Interviewer: The target is ribonuclease P protein subunit p20 from Caenorhabditis: MAIRMTPSSKRFDEKTNEMRRRPPVKPSSNPNHIYITRKTNVESQSKSTEEMLNNAFDEVFIHGMGASINKALVFAMEVERRFGGSVKSDIQTSTVQCTDDIVSLLDLDQSETRHRSVSAVHVHLYRVAS

The starting design is a 74-residue minibinder: MDLEPVLKSKDYKLEEVDYAYDSNGNPLVLINLQAKRKVSLEEARAFAEKHYKYVKKVLLFEAGTVTIIVREVQ

Backbone model:
Amino acid sequence: MAIRMTPSSKRFDEKTNEMRRRPPVKPSSNPNHIYITRKTNVESQSKSTEEMLNNAFDEVFIHGMGASINKALVFAMEVERRFGGSVKSDIQTSTVQCTDDIVSLLDLDQSETRHRSVSAVHVHLYRVAS
Amino acid sequence: MDLEPVLKSKDYKLEEVDYAYDSNGNPLVLINLQAKRKVSLEEARAFAEKHYKYVKKVLLFEAGTVTIIVREVQ
């Protein structure tokens, strides 16, 4: 009777594996779609967004994912406030699937793909007759 | 803003509070919660409306986080 031996390995260990997160698929690449991240400069983005609504577009779409959801909400409300009622908002939620690769540092042919769900918010700001 | 109903709740854990203003300049409070059990949007909205007079929006995320946006009474 032969005893089956399986190699000892850990499913995830930072000493022997690296997680490589794939970027999420963006819903749109249009210029009036604004993706708020942890690195977004709110003052610069607010100025750009106000210029869009004043000059180029009747609507903008503001997106935030995961830890950036609250930042996106507060940002969108501030833009709405600055227009004093001539801009209204509609808020939708979604779930975005994100993909991570776990690559063995000991054997680069050993990798896993893991999927996770990330919450997202989408704020539609649009001009109304005032 | 009275957060006691959220802090005493068996169904929700308070995660974060953020602040904003509506288009008329009224202060808004964003109350961010983690549900301790699966809840529906209707349940989350009912909780918010039971405890706060001016609920602007209730958001439910698939991960069980809830954002309650309320106008703070001056």

Where do they meet?

Designer: The binder's four strands lie against a target helix and the strands beside it. The target offers a largely hydrophobic surface of I69, L73, V74, M77, I91 and V121, with polar residues such as N70, R81, T93, T95 and S119 around it. Both chains start with an isoleucine at position 69, so keep the two apart. Every structure and binding effect discussed here is computed, and none is measured.

Interviewer: Each trial is compared with the working design, the best so far. What happens with binder mutation A20I?

Designer: It ranks lower. The small alanine on the binder's first strand rests against target M77. Isoleucine meets target V74 instead, the pose shifts, and binder L30 loses target M77. New contacts with target R81 apparently fail to compensate, suggesting the branched side chain fits poorly here.

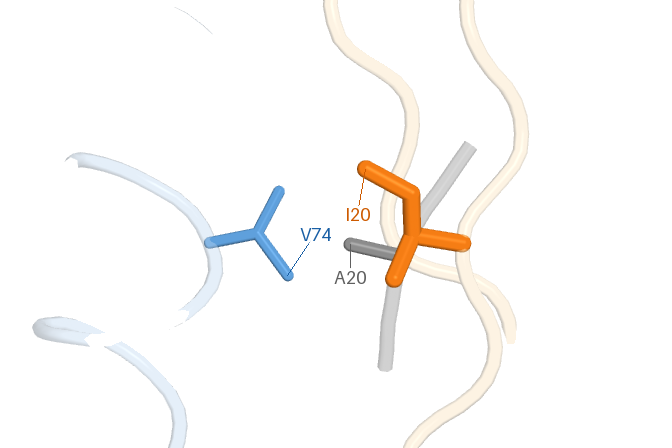
A20I near target V74, with the old binder laid onto the new pose; in close-ups, old side chains are gray, new ones orange and target residues blue. Only one of the repeated predictions is pictured each time, with dashes for its possible hydrogen bonds; the description keeps to bonds found in a majority of the models.

Interviewer: What about Y21F/L30E?

Designer: The pair is predicted to weaken binding greatly. Binder Y21 lies against target R81, while L30, on the second strand, covers target L73 and M77. The variant cannot be placed reliably. Burying a charged glutamate against those hydrophobic residues is a plausible cause, though the loss of the tyrosine hydroxyl is not tested separately.

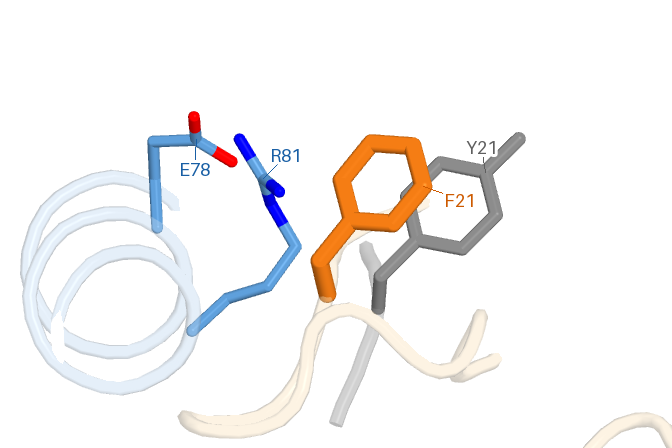
Y21F near target E78 and R81, with the variant laid onto the earlier pose.

Interviewer: And L60R/F61H?

Designer: It ranks far lower. On the binder's third strand, L60 only grazes target T93, whereas F61 sits against target I69, T93 and S119. No dependable pose emerges. The more polar histidine may suit that site poorly, or the added arginine may disturb the strand.

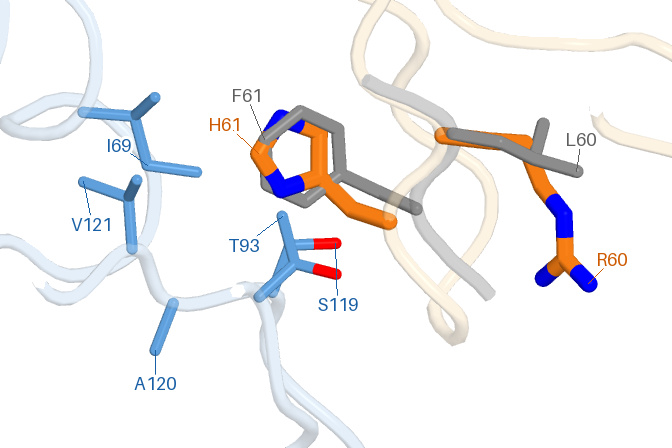
L60R/F61H with target I69, T93, S119, A120 and V121.

Interviewer: How does D18E/F61E fare?

Designer: It is expected to reduce affinity sharply. Binder D18, on the first strand, hydrogen bonds to target N70, and glutamate lengthens that side chain. F61E puts a charge where the ring meets target I69. Either could be costly, but the new contacts are too uncertain to read.

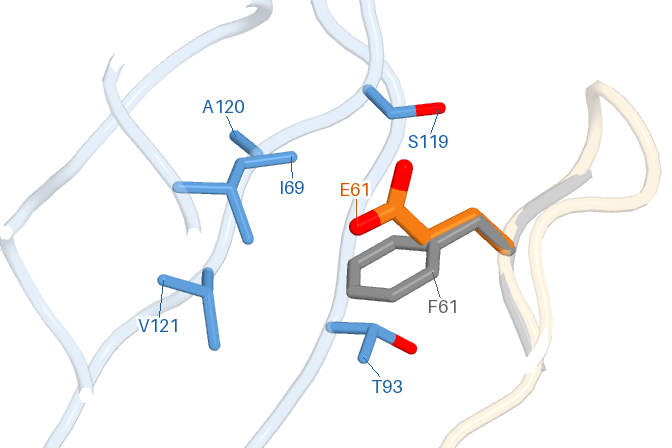
F61E near target I69, T93 and S119, with the variant laid onto the earlier pose.

Interviewer: What does L59N do?

Designer: It ranks far lower. This third-strand leucine nestles against target L73, I91 and T93, and with asparagine the binder has no trustworthy placement. The two side chains are similar in size, so polarity is the likely problem: a buried amide needs hydrogen-bond partners that this mostly oily patch can hardly supply.

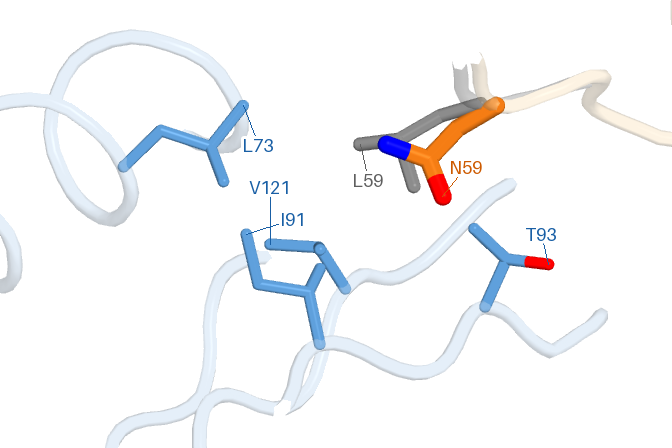
L59N near target L73, I91 and T93, with the variant laid onto the earlier pose.

Interviewer: And S23D?

Designer: The ranking is essentially unchanged. The serine sits in a binder loop that skims the target. Aspartate forms a salt bridge with target K88 but also approaches the negative charge of target E80, so attraction and repulsion may cancel. It is not kept.

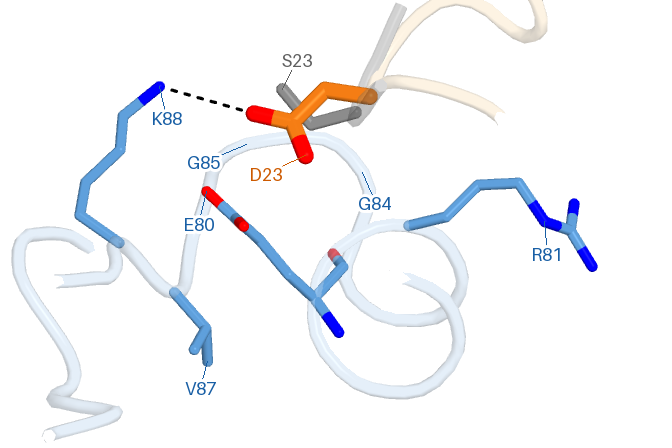
S23D with target E80, R81 and K88.

Interviewer: What about I69M in the binder?

Designer: It ranks about the same. This fourth-strand isoleucine contacts target M77, and methionine also reaches target I91. Meanwhile, target M77 gains binder L28 but loses binder A20 and L30, which looks like an even trade. The starting sequence remains the working design.

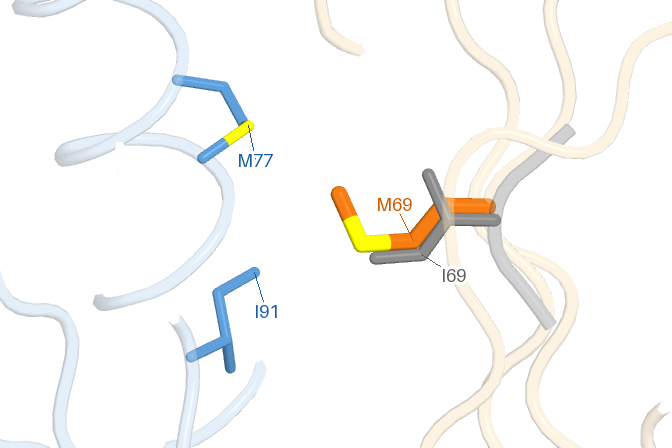
Binder I69M with target M77 and I91.

Interviewer: How does L33M/I69F fare?

Designer: It is predicted to strengthen binding and becomes the working design. Binder F69 keeps the contact with target M77 and adds target L73, plausibly because a broad ring spans more of the hydrophobic helix face. Binder position 33, on the second strand, has no steady target contact before or after. The contacts point to the phenylalanine, but this trial does not separate the mutations.

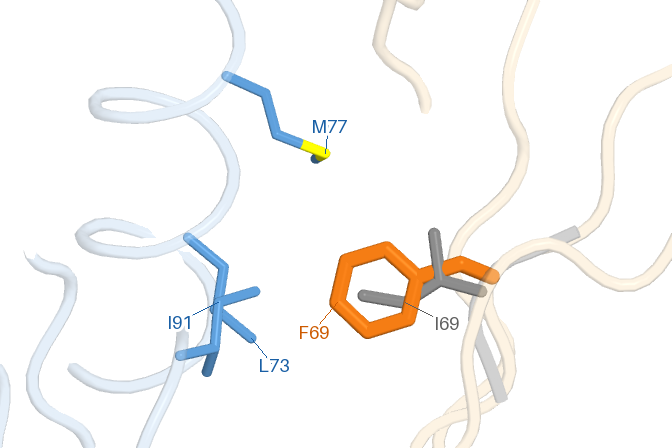
Binder I69F with target L73, M77 and I91.

Interviewer: What happens with L59M?

Designer: It ranks higher and is carried forward. Methionine retains target I91 while giving up target L73. Elsewhere, binder L30 gains a backbone hydrogen bond to target N70, binder N32 settles against that same asparagine, and binder F61 reaches target A120. A flexible side chain that is still hydrophobic may let the sheet seat better.

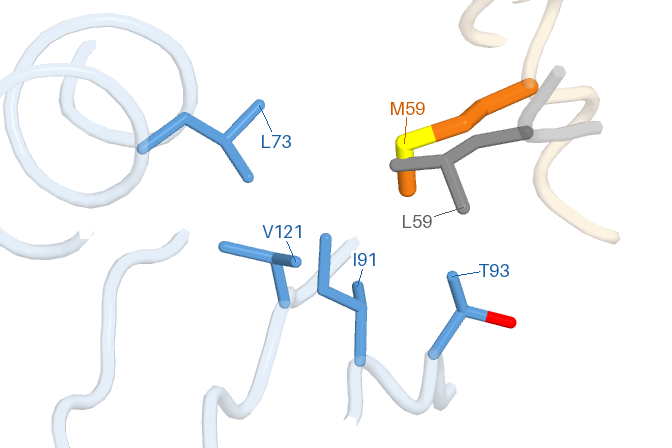
L59M with target L73, I91, T93 and V121.

Interviewer: And A63L/F69P?

Designer: This is expected to reduce affinity greatly. In a binder loop, leucine extends alanine's contact with target S117 to V118. Proline, however, loses the ring's contacts with target L73 and M77, and binder L30 loses its hydrogen bond to target N70. Proline also lacks the backbone hydrogen used in strand pairing, making it the likelier cause.

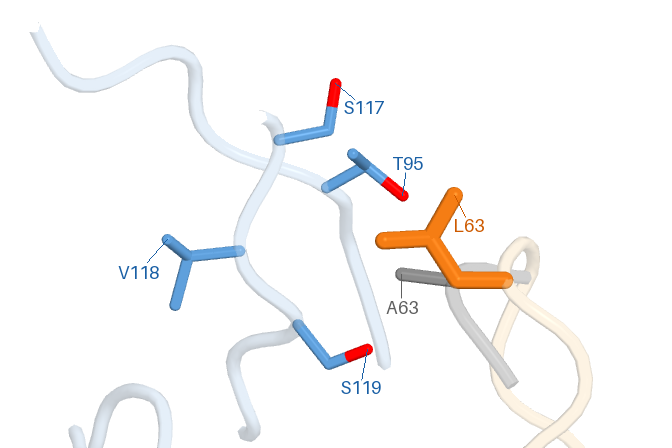
A63L with target T95, S117, V118 and S119.

Interviewer: What does K13L/E16S do?

Designer: Predicted binding stays about level, so neither is kept. Both lie on the binder's first strand, where position 13 makes no lasting target contact either way. Serine at 16 hydrogen bonds to target N70, which the glutamate only brushes. That bond may simply replace one with water.

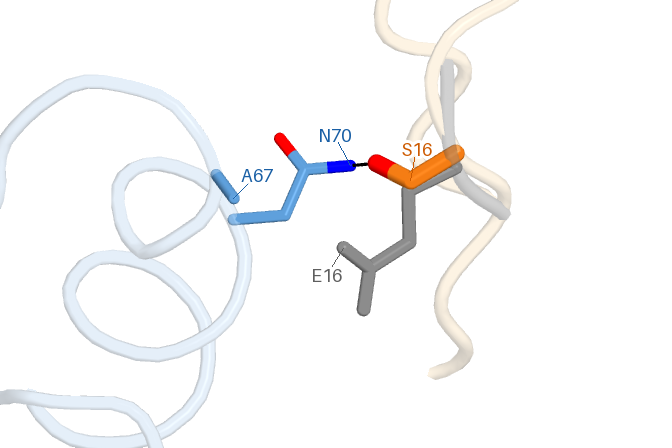
E16S with target A67 and N70.

Interviewer: What about A63S/F69I?

Designer: It ranks far lower. Serine gives up alanine's contact with target S117, and isoleucine holds target M77 but no longer L73. Binder L30 also loses its backbone bond to target N70. This fits a preference for phenylalanine at binder position 69, although the serine may share the blame.

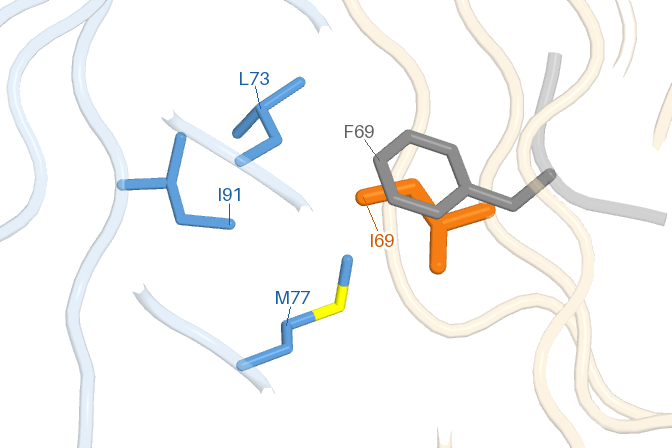
Binder F69I with target L73, M77 and I91.

Interviewer: And M59D/F69W?

Designer: Together they are predicted to weaken binding severely, and the variant's pose is unresolved. Aspartate brings a charge to where methionine meets target I91, echoing the polar substitution L59N. Tryptophan might also be too bulky against target L73 and M77, but it cannot be judged from this pair.

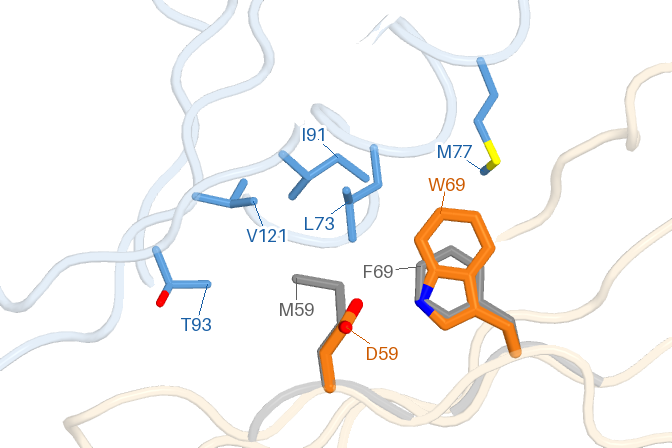
M59D/F69W near target L73, M77 and I91, with the variant laid onto the earlier pose.

Interviewer: How does V17A/L30F fare?

Designer: It ranks far lower, with no convincing arrangement of the complex. Binder V17, on the first strand, hardly meets the target, while L30 lies on target L73 and M77 and bonds through its backbone to target N70. Phenylalanine may crowd that close fit, and alanine may make the first strand less stable.

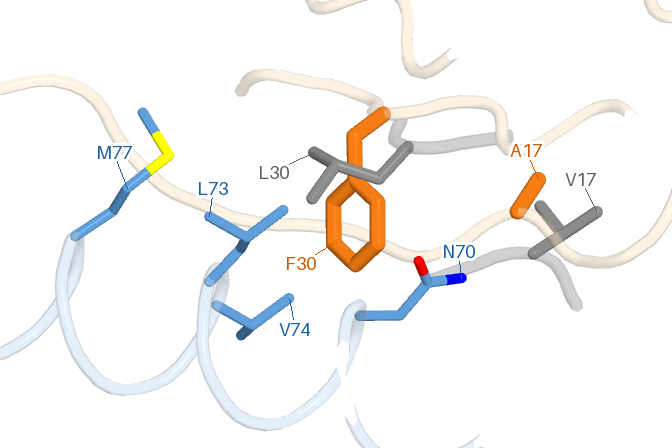
V17A/L30F with target N70, L73, V74 and M77.

Interviewer: What happens with T67V?

Designer: It is expected to enhance affinity and joins the working design. On the binder's fourth strand, both side chains make only glancing contact with target I69, N70 and L73, though binder M59 now regains target L73. Valine swaps a hydroxyl for a methyl while keeping the shape, which may suit these largely hydrophobic surroundings.

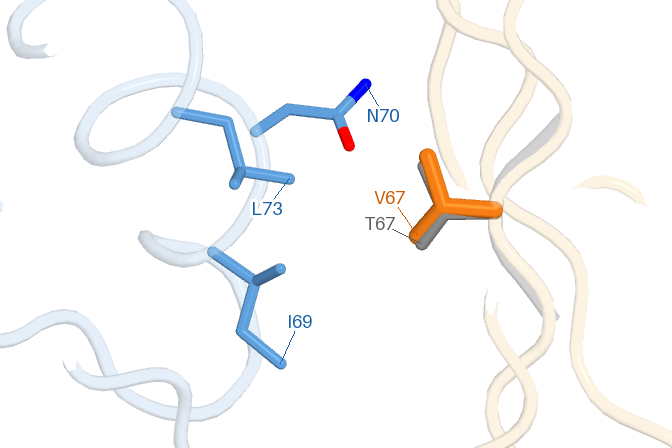
T67V with target I69, N70 and L73.

Interviewer: And A63L/V70P?

Designer: It ranks about the same and is set aside. Leucine adds target T95 and V118 to the S117 contact, but binder T65 loses its hydrogen bond to target S119. Binder position 70, on the fourth strand, stays out of steady contact. Tolerance of A63L here supports suspecting F69P in the earlier pairing.

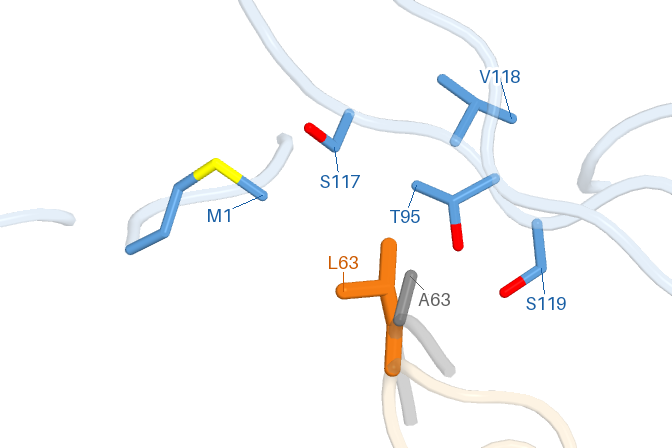
A63L with target T95, S117, V118 and S119.

Interviewer: What does D22A/F61M do?

Designer: Expected affinity hardly moves, and the working design stays. Binder position 22 remains at the fringe near target R81. Methionine at 61 keeps target I69, T93 and S119 but lets go of A120 and V121. Alongside the histidine and glutamate variants, this suggests that hydrophobicity matters more there than the ring, though each comes with a second mutation.

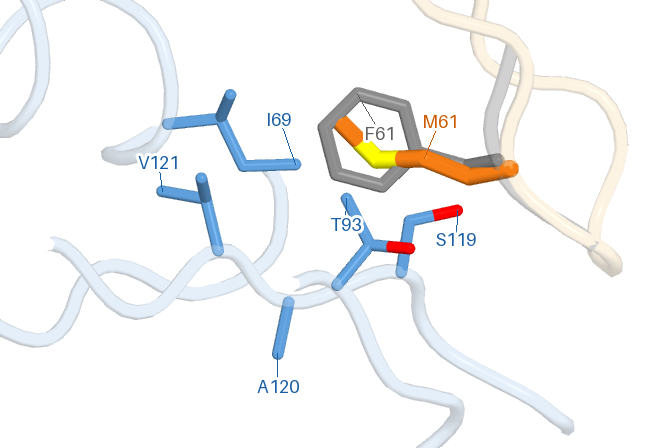
F61M with target I69, T93, S119, A120 and V121.

Interviewer: What about D2N/L28A?

Designer: It ranks far lower. Binder position 2, in a loop, has no stable target contact in either form. Shortening L28 on the second strand removes a faint touch on target M77, while binder F69 loses target L73 and binder A63 loses target S117. The leucine may brace its neighbours, but the direct contacts do not explain so large a drop.

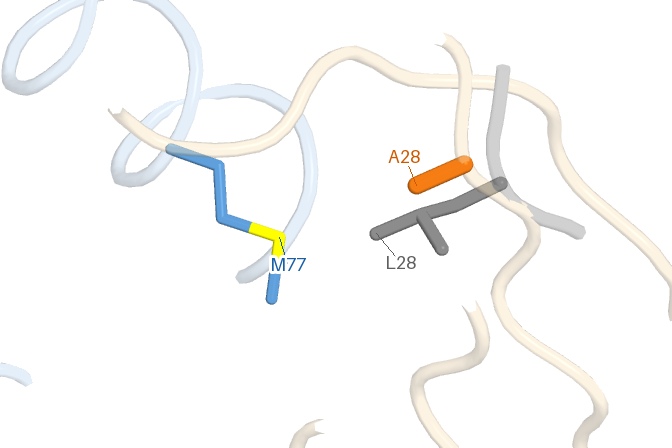
L28A with target M77.

Interviewer: And E16N/V67S?

Designer: The pair is predicted to weaken binding greatly, leaving no reliable pose. Binder E16 lightly meets target A67 and N70, and binder V67 borders target I69 and L73. Serine is smaller and restores a hydroxyl where removing one helped, so it is a reasonable suspect, although E16N is not cleared.

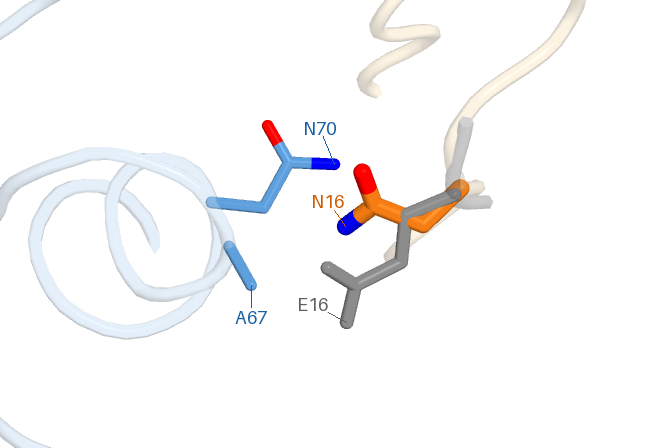
E16N with target A67 and N70.

Interviewer: Which design is best overall?

Designer: The one carrying L33M/L59M/T67V/I69F. It ranks far higher than the start, and its interface is predicted with confidence. Its sequence is: MDLEPVLKSKDYKLEEVDYAYDSNGNPLVLINMQAKRKVSLEEARAFAEKHYKYVKKVMLFEAGTVVIFVREVQ

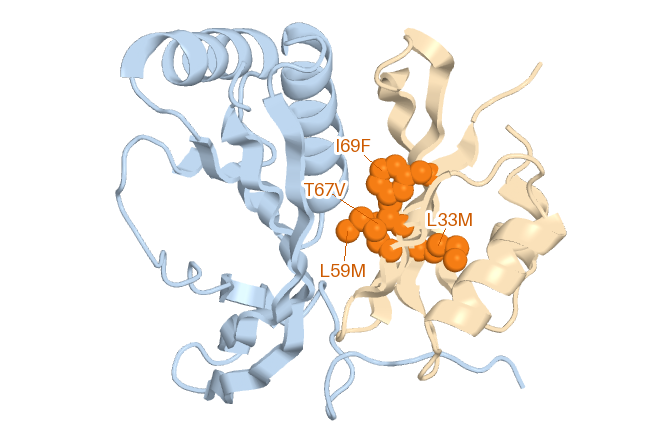
The final complex, with the target pale blue, the binder pale orange and side chains that differ from the start as orange spheres.

Interviewer: So what does this target want from a binder?

Designer: The predictions favor a hydrophobic sheet face with carefully sized side chains. Binder F69 covers target L73 and M77, a flexible M59 meets target L73 and I91, and a large nonpolar residue at 61 fills the site around target I69 and T93. They also favor a small alanine at binder position 20, leucine at 30 and valine at 67.

Polar contacts frame that patch in the model. Target N70 takes hydrogen bonds from binder D18, N32 and the L30 backbone, while binder E62 and T65 bond to target T95 and S119, respectively. Extra contacts at the rim bring no clear predicted gain.

The predictions argue against polar or charged side chains at binder positions 30, 59, 61 and 67, added bulk at 20 or 30, proline at 69 and trimming L28. That advice is firmest for positions 20, 59 and 67, where single mutations isolate the effect, and the rest is inferred from pairs.